A nanobody for the carrier domain of a fungal polyketide synthase

How does a binder cover a surface that is greasy in one place and charged in the next? The site considered here, on the carrier domain of Highly reducing polyketide synthase 2 from Gibberella zeae, poses that problem. Its helices and loops set oily side chains beside acids, bases and small polar residues, so a binder has to bury the first without leaving the others unpaired. In the enzyme, a carrier domain holds the growing chain as it is built.

The target sequence is: SDARERQQVVIRAIAAKLARAMSISPDDVEPSKPLSSYGVDSLMAVELRNWINKEFSSTVAVFDIIGSVSIAGVAEVVEARS

The starting nanobody is: QVQLVESGGGLVQAGGSLRLSCAASGRKFIIYNIGWFRQAPGKERDIVAAIRWLGDRTYYADSVKGRFTISRDNAKNTVYLQMNSLKPEDTAVYYCNAGIRLPGSGYGTYSWGQGTQVTVSS

Residues are counted straight along each chain, not by an antibody numbering scheme. Every structure and every outcome below is computed; nothing has been measured at the bench.

In the starting model, much of the contact comes from the nanobody's framework. F37, R45 and W112 lie against the target's F63, with F37 also reaching V62 and I66, and W112 reaching I66. I47 rests on V62, while the side chain of D46 hydrogen-bonds to V62's backbone. E44 pairs with the target's R81, though the like-charged D64 is close by. In CDR2, A50 meets L43, R57 forms a salt bridge with E47, and Y59 covers V46. CDR1 and CDR3 supply the rest, and most of the replacements below fall in the three loops.

1. What happens when I51, a CDR2 residue that only grazes the target's L43, becomes leucine (I51L)? The variant scores far below the starting design, which stays the running best. The model no longer settles on a clear way to dock, so there are no new contacts to read. Isoleucine and leucine are equally greasy and differ only in branching, and so slight an old contact does not explain so large a drop.

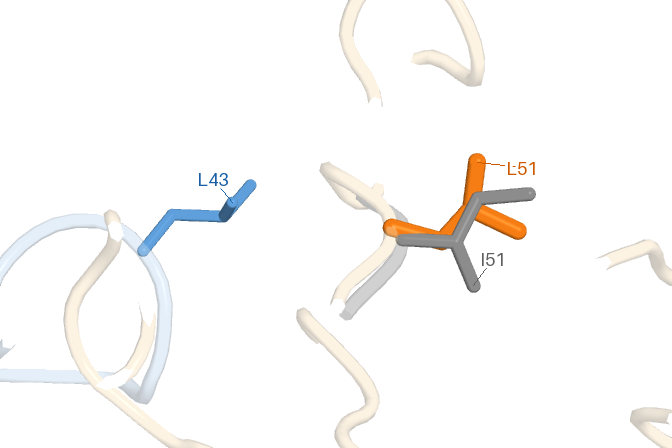
I51L, with the old side chain in gray, the new one in orange and the target's L43 in blue, laid onto the earlier design's pose. The close-ups each come from a single predicted structure, whose polar contacts are dashed; the text goes by what most predictions agree on, which may be fewer bonds.

2. Can the tip of CDR3 be rebuilt with Y107G/G108P/Y110K? In the running best, Y107 packs against the target's S37, G108 shares a backbone-to-backbone hydrogen bond with S36, and Y110 covers S36, V40 and I66 while its side chain hydrogen-bonds to V40's backbone. The modelled interface deteriorates, and the starting design is kept. No reliable docked arrangement emerges. One likely contributor is Y110K, which puts a positive charge where an aromatic ring had met the oily V40 and I66, but the three changes are not separated.

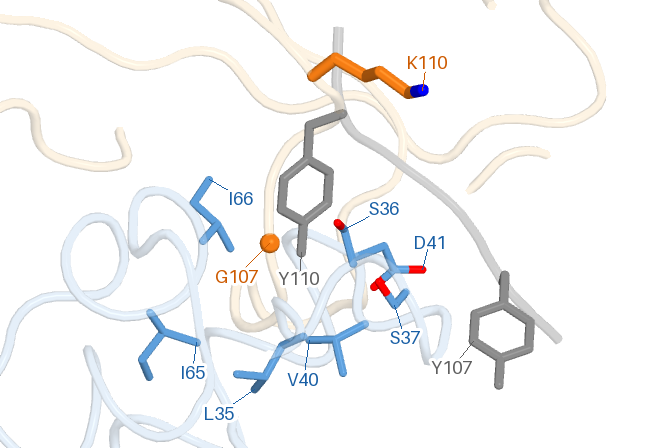
Y107G and Y110K laid onto the earlier design's pose, with target residues including S36, S37, V40 and I66.

3. What if four loop positions change together, as N33R/R52H/R101H/G106F? N33 in CDR1 packs on the target's D41 and hydrogen-bonds to it; R52 in CDR2 skims L43; R101 and G106 in CDR3 lightly brush G39 and S37. The combination is expected to hurt badly, so the running best is still the starting design. Again the model finds no dependable placement. Phenylalanine is far larger than glycine and may crowd the loop at 106, though nothing here isolates that change from the others.

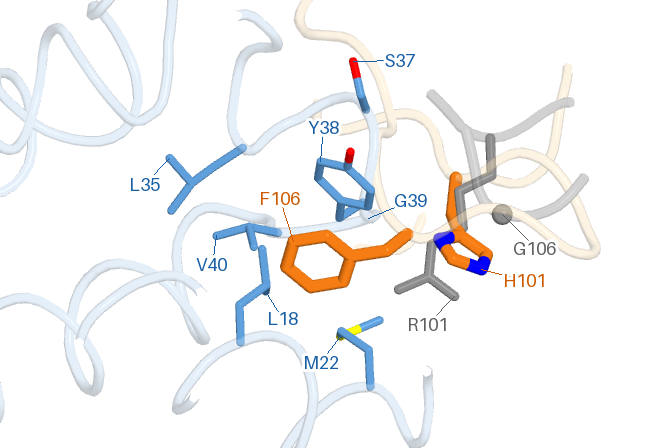
R101H and G106F laid onto the earlier design's pose, with target residues including M22, S37, Y38 and G39.

4. Does Y110 need its ring and its hydroxyl? Y110M replaces a tyrosine that packs on the target's S36, V40 and I66 and hydrogen-bonds to V40's backbone. The modelled interaction gets much stronger, and Y110M is carried forward as the new running best. M110 still packs on S36 and I66 but gives up V40 and the hydrogen bond, while the binder's R101 now reaches M22. A slim, flexible, greasy side chain probably suits this spot better than a bulky ring.

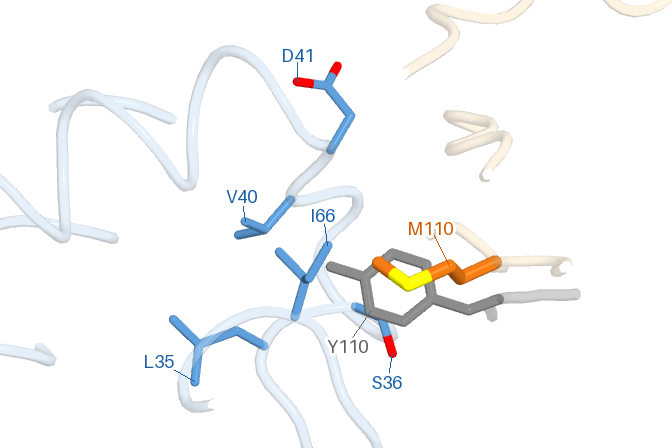
Y110M beside target residues including S36, V40, D41 and I66.

5. Would a still larger aromatic do well at the same place? M110W replaces the methionine that now rests on the target's S36 and I66. In silico it underperforms the running best by a wide margin, and M110 stays. This happens although W110 touches more of the target: L35, S36, V40 and I66, with a side-chain hydrogen bond to V40's backbone, and Y107 also packs on S37. In exchange, F37 loses S42 and I66, and R101 loses M22. The likely cost is bulk, which would push neighboring contacts away.

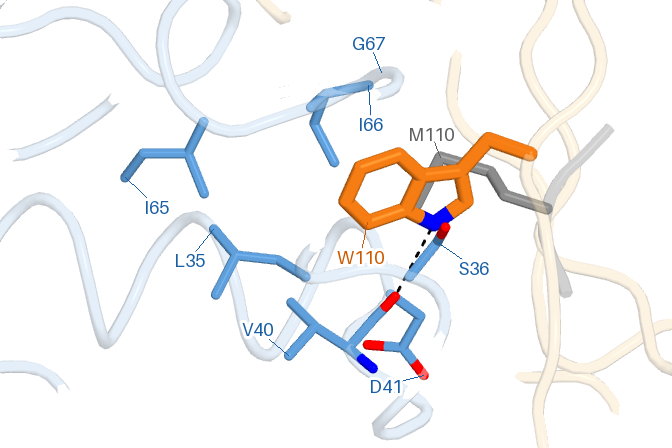
M110W beside target residues including L35, S36, V40 and I66.

6. What do I34T/G99L/I100V do together? I34 in CDR1 has no lasting contact with the target, and in CDR3 G99 only skims D41 while I100 only skims G39. The modelled interface improves, and all three replacements join the running best. L99 now packs on S36, G39 and D41, and Y107 gains G39. T34 and V100 make no lasting contact, R101 lets go of M22 and G39, and a backbone hydrogen bond from G108 to S37 disappears. Leucine's added greasy surface at 99 may help, but the gain belongs to the set.

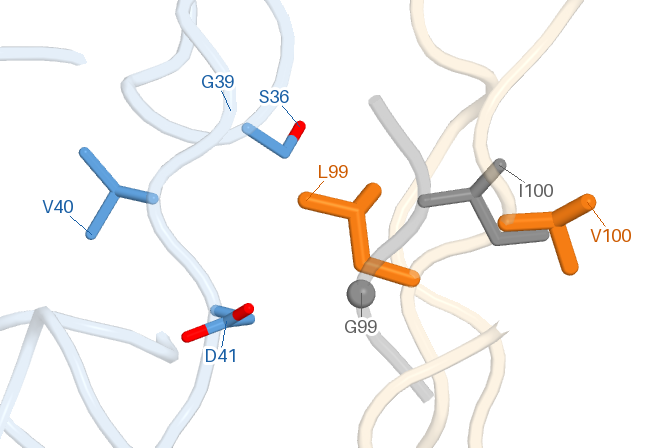
G99L and I100V beside the target's S36, G39, V40 and D41.

7. Can N33T/N97V/G108L keep the loops in place? N33 still packs on and hydrogen-bonds to the target's D41, N97 in CDR3 hydrogen-bonds to S42, and G108 lightly meets S36. The variant scores far below the running best, which is unchanged. The modelled complex has no trustworthy docked form. Valine has no side-chain group that could replace N97's hydrogen bond, which may be part of the trouble, although the three effects cannot be told apart.

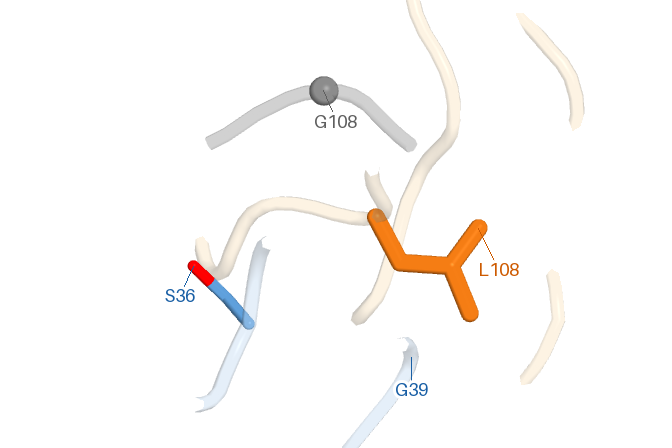
G108L laid onto the earlier design's pose, with the target's S36 and G39.

8. How does proline fare at 108 on its own? G108P replaces a glycine that has only a light contact with the target's S36. The modelled interaction gets weaker, so G108 remains in the running best. P108 makes only glancing contact with S36, S37 and G39, while the neighboring Y107 loses its packing on Y38 and G39. Proline stiffens a backbone that glycine leaves flexible, and that may be what moves Y107 away.

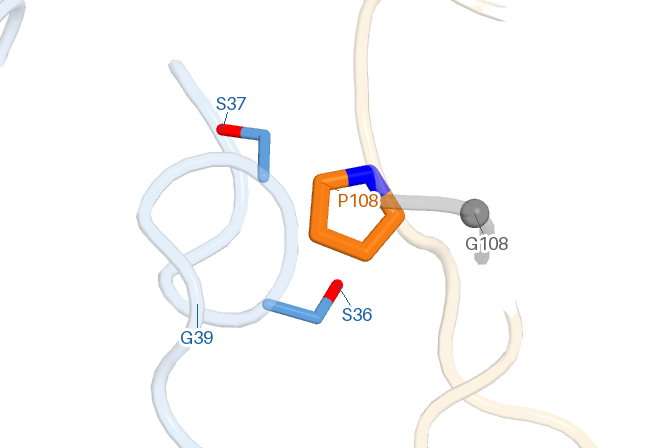
G108P beside the target's S36, S37 and G39.

9. Does the same proline behave differently in other company, as N33G/L54S/Y107G/G108P? N33 packs on and hydrogen-bonds to the target's D41, L54 in CDR2 has no lasting contact, Y107 packs on Y38 and G39, and G108 touches S36 lightly. This set outperforms the running best in silico, and all four replacements are carried forward. P108 now packs on S37, A50 gains S42 and R57 gains L43. G33 just brushes D41, while S54 and G107 make no lasting contact. With G107 beside it, P108 no longer has a bulky tyrosine to displace, which may be why it is now tolerated, but N33G and L54S changed too.

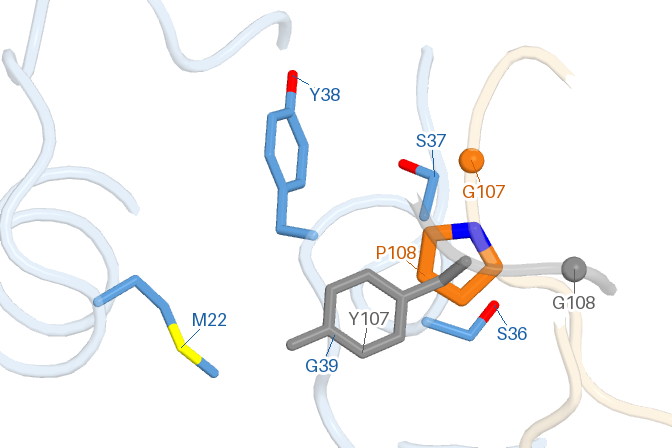
Y107G and G108P beside target residues including S36, S37, Y38 and G39.

10. Is there room for larger side chains in G33H/A50L/L99Y/P108H? G33 skims the target's D41, A50 packs on S42 and L43, L99 on S36, G39 and D41, and P108 on S37. The combination is expected to hurt severely, and none of it is kept. The model gives no convincing docked pose. Three of the four changes add considerable bulk at close contacts, so crowding is a reasonable suspicion, without showing which one matters.

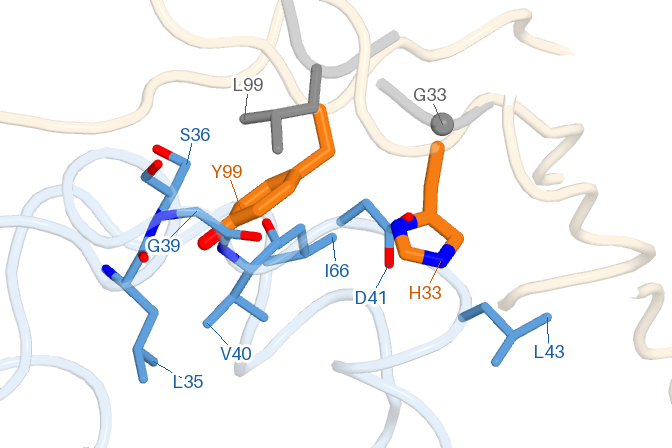
G33H and L99Y laid onto the earlier design's pose, with target residues including S36, G39, D41 and L43.

11. What follows from Y32K/G33S/Y59G/N97L? Y32 and G33 in CDR1 both graze the target's D41, Y59 packs on V46 and hydrogen-bonds to R49, and N97 hydrogen-bonds to S42. The modelled interface deteriorates greatly, leaving the running best as it was. No stable arrangement can be read from the prediction. Glycine at 59 and leucine at 97 cannot supply the side-chain hydrogen bonds of the residues they replace, which probably contributes.

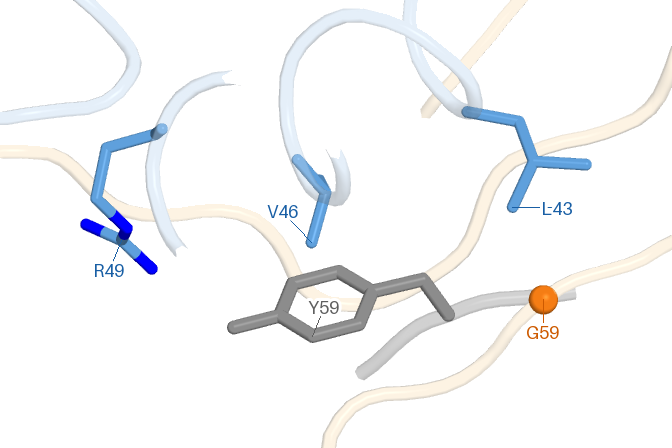
Y59G beside the target's L43, V46 and R49.

12. Can CDR1 and CDR2 take greasier side chains, as Y32W/G33L/T34P/R52I? Y32 and G33 lightly touch the target's D41, T34 lightly touches S42, and R52 skims D41, L43 and M44. The result falls far below the running best in the predicted ranking, so all four original residues stay. Once more the docking is unresolved. R52I removes a positive charge close to the acidic D41, a plausible loss, but one that is mixed with three other changes.

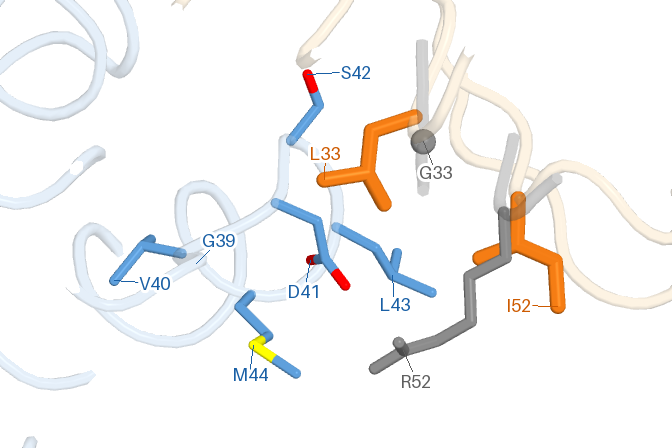
G33L and R52I beside target residues including D41, S42, L43 and M44.

13. How do the charges and hydroxyls hold up under G33D/R57Y/Y59F? G33 brushes the target's D41, R57 packs on L43 and forms a salt bridge with E47, and Y59 packs on V46 and hydrogen-bonds to R49. The modelled interaction gets much weaker, and the running best stands. The binder shifts on the target: none of the three new residues keeps a lasting contact, D46 loses V62's backbone, A50 loses S42 and M110 loses S36. Tyrosine cannot replace arginine's charge opposite E47, which likely matters, though the round does not isolate it.

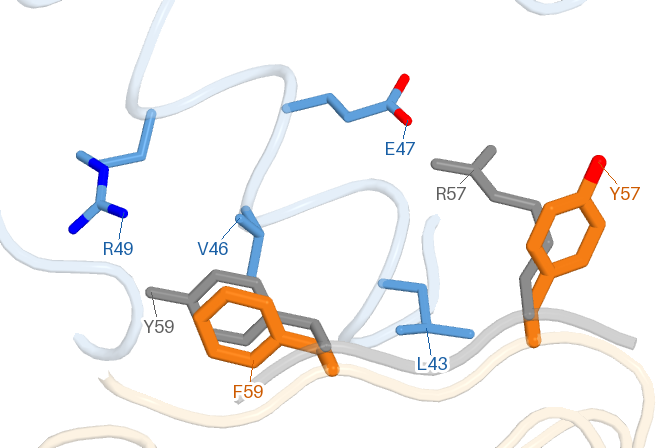
R57Y and Y59F beside the target's L43, V46, E47 and R49.

14. What does a single hydroxyl-bearing side chain do at G35T? G35 in CDR1 only grazes the target's S42. The variant scores far below the running best, and G35 is retained. T35 does gain packing and a hydrogen bond with S42, but F37, A50 and N97 all lose their contacts with that same serine. The added size probably crowds out the neighbors that shared S42.

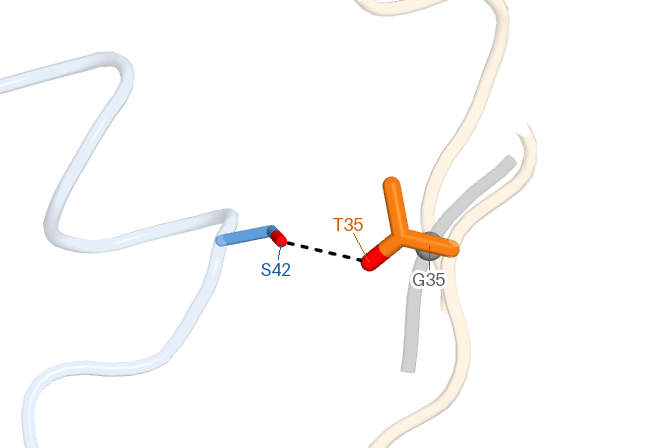
G35T beside the target's S42.

15. Is leucine needed at 99, or will an aromatic serve, in K28D/G55S/L99F/S105G? K28, G55 and S105 have no lasting contact with the target, while L99 packs on S36, G39 and D41. The predicted ranking hardly moves, and the running best is not replaced. F99 spreads over S36, V40, D41, S42 and I66, Y32 gains G39 and D41, and P108 gains G39. Against that, F37 loses S42, and A50 loses S42 and L43. Gains from a larger greasy ring may simply be offset by these losses.

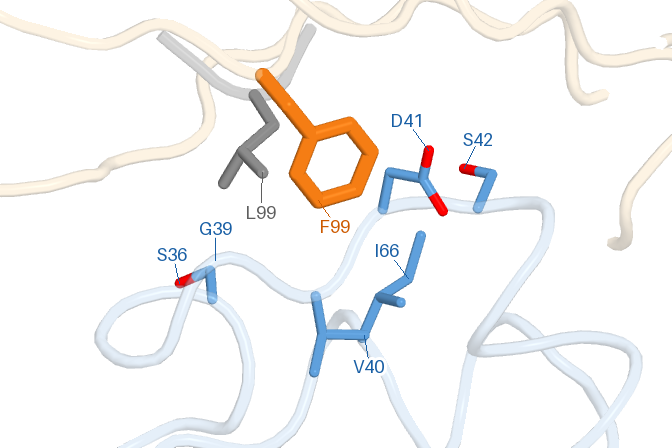
L99F beside target residues including S36, V40, D41, S42 and I66.

16. Can T109, which has no lasting contact with the target, be put to use as tyrosine (T109Y)? The modelled interface comes out essentially level, and T109 stays. Y109 manages only a light touch on S36. So little new contact fits so little change.

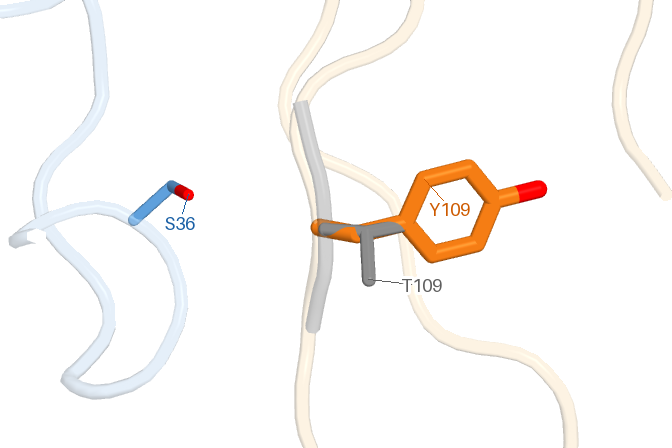
T109Y beside the target's S36.

17. Do subtler swaps succeed in Y59G/N97T/L99I? Y59 packs on the target's V46 and hydrogen-bonds to R49, N97 hydrogen-bonds to S42, and L99 packs on S36, G39 and D41. The set is expected to hurt a great deal, and the running best survives. The model offers no credible docked pose. Threonine can still hydrogen-bond and isoleucine is still greasy, so losing Y59's whole side chain is one plausible cause, not a proven one.

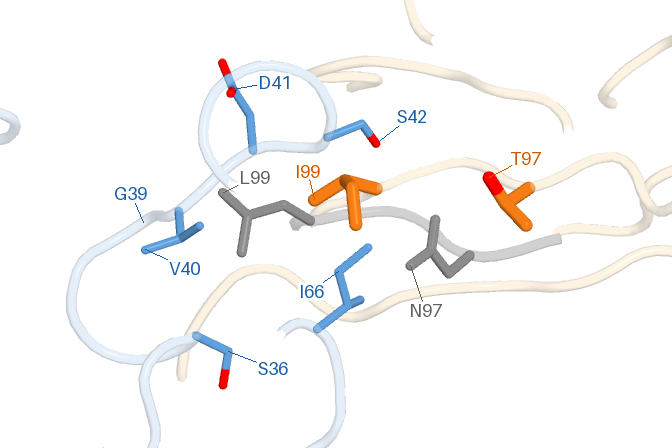
N97T and L99I beside target residues including S36, G39, D41 and S42.

18. Does S105, which has no lasting contact with the target, matter when changed alone to glycine (S105G)? The variant scores about level with the running best and is not carried forward. G105 makes no lasting contact either, and no other contact shifts, which suits a position away from the interface.

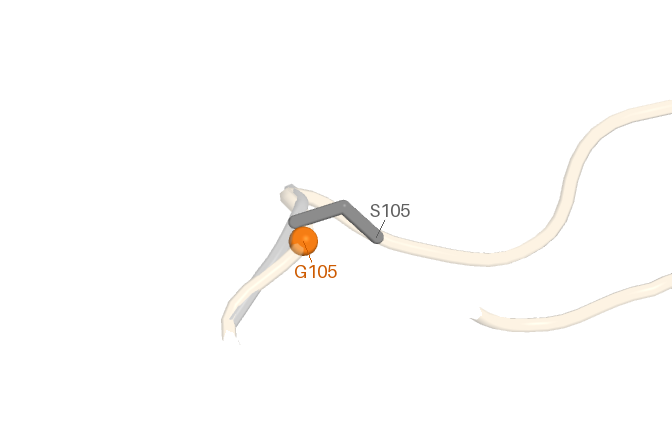
S105G, with no target residue close enough to be drawn.

The best design overall is therefore the one reached in round 9, predicted to rank far above the starting nanobody. It carries N33G, I34T, L54S, G99L, I100V, Y107G, G108P and Y110M: QVQLVESGGGLVQAGGSLRLSCAASGRKFIIYGTGWFRQAPGKERDIVAAIRWSGDRTYYADSVKGRFTISRDNAKNTVYLQMNSLKPEDTAVYYCNALVRLPGSGGPTMSWGQGTQVTVSS

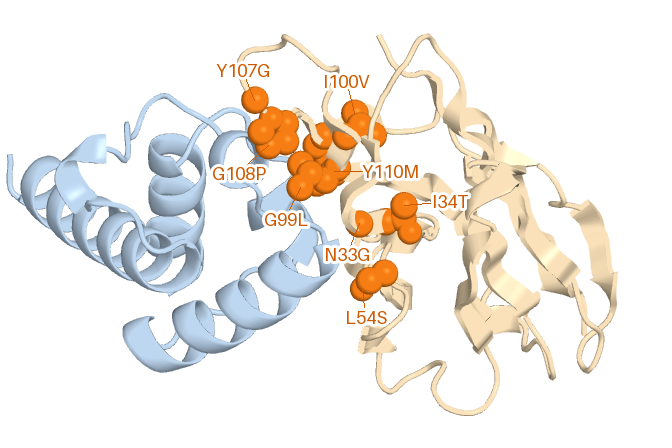
The whole final complex, with the target in pale blue, the binder in pale orange and the side chains that differ from the start as orange spheres.

What does this target want from a binder? The predictions favor a greasy framework face, with F37, I47 and W112 covering the target's V62, F63 and I66, and R45 also lying against F63. Around it sit matched polar contacts: E44 with R81, D46 with V62's backbone, and R57 with E47. None of the framework residues was varied, so their value is read from contacts alone.

The clearest lesson is at 110, where methionine is predicted to do far better than tyrosine or tryptophan, even though both aromatics make an extra hydrogen bond. More contacts do not guarantee a better score. At 99, leucine packs well and phenylalanine seems tolerated, while tyrosine and isoleucine appeared only in failing groups. Position 108 depends on its surroundings: proline alone is predicted to hurt beside Y107, yet it belongs to an improved set that includes G107.

Some positions look best left alone. Single changes at I51 and G35 are each predicted to be very costly. N97 and Y59, which hydrogen-bond to S42 and R49, were replaced only within groups that failed, so keeping them is prudent rather than proven. The same caution supports a small residue at 33, where glycine came in with a successful set and every larger replacement sat in a failing one. Positions 105 and 109 appear free to vary, but offer little to gain. Above all, the predictions warn against adding bulk near S42 or beneath CDR3, and against giving up a charge or hydrogen bond that already has a partner.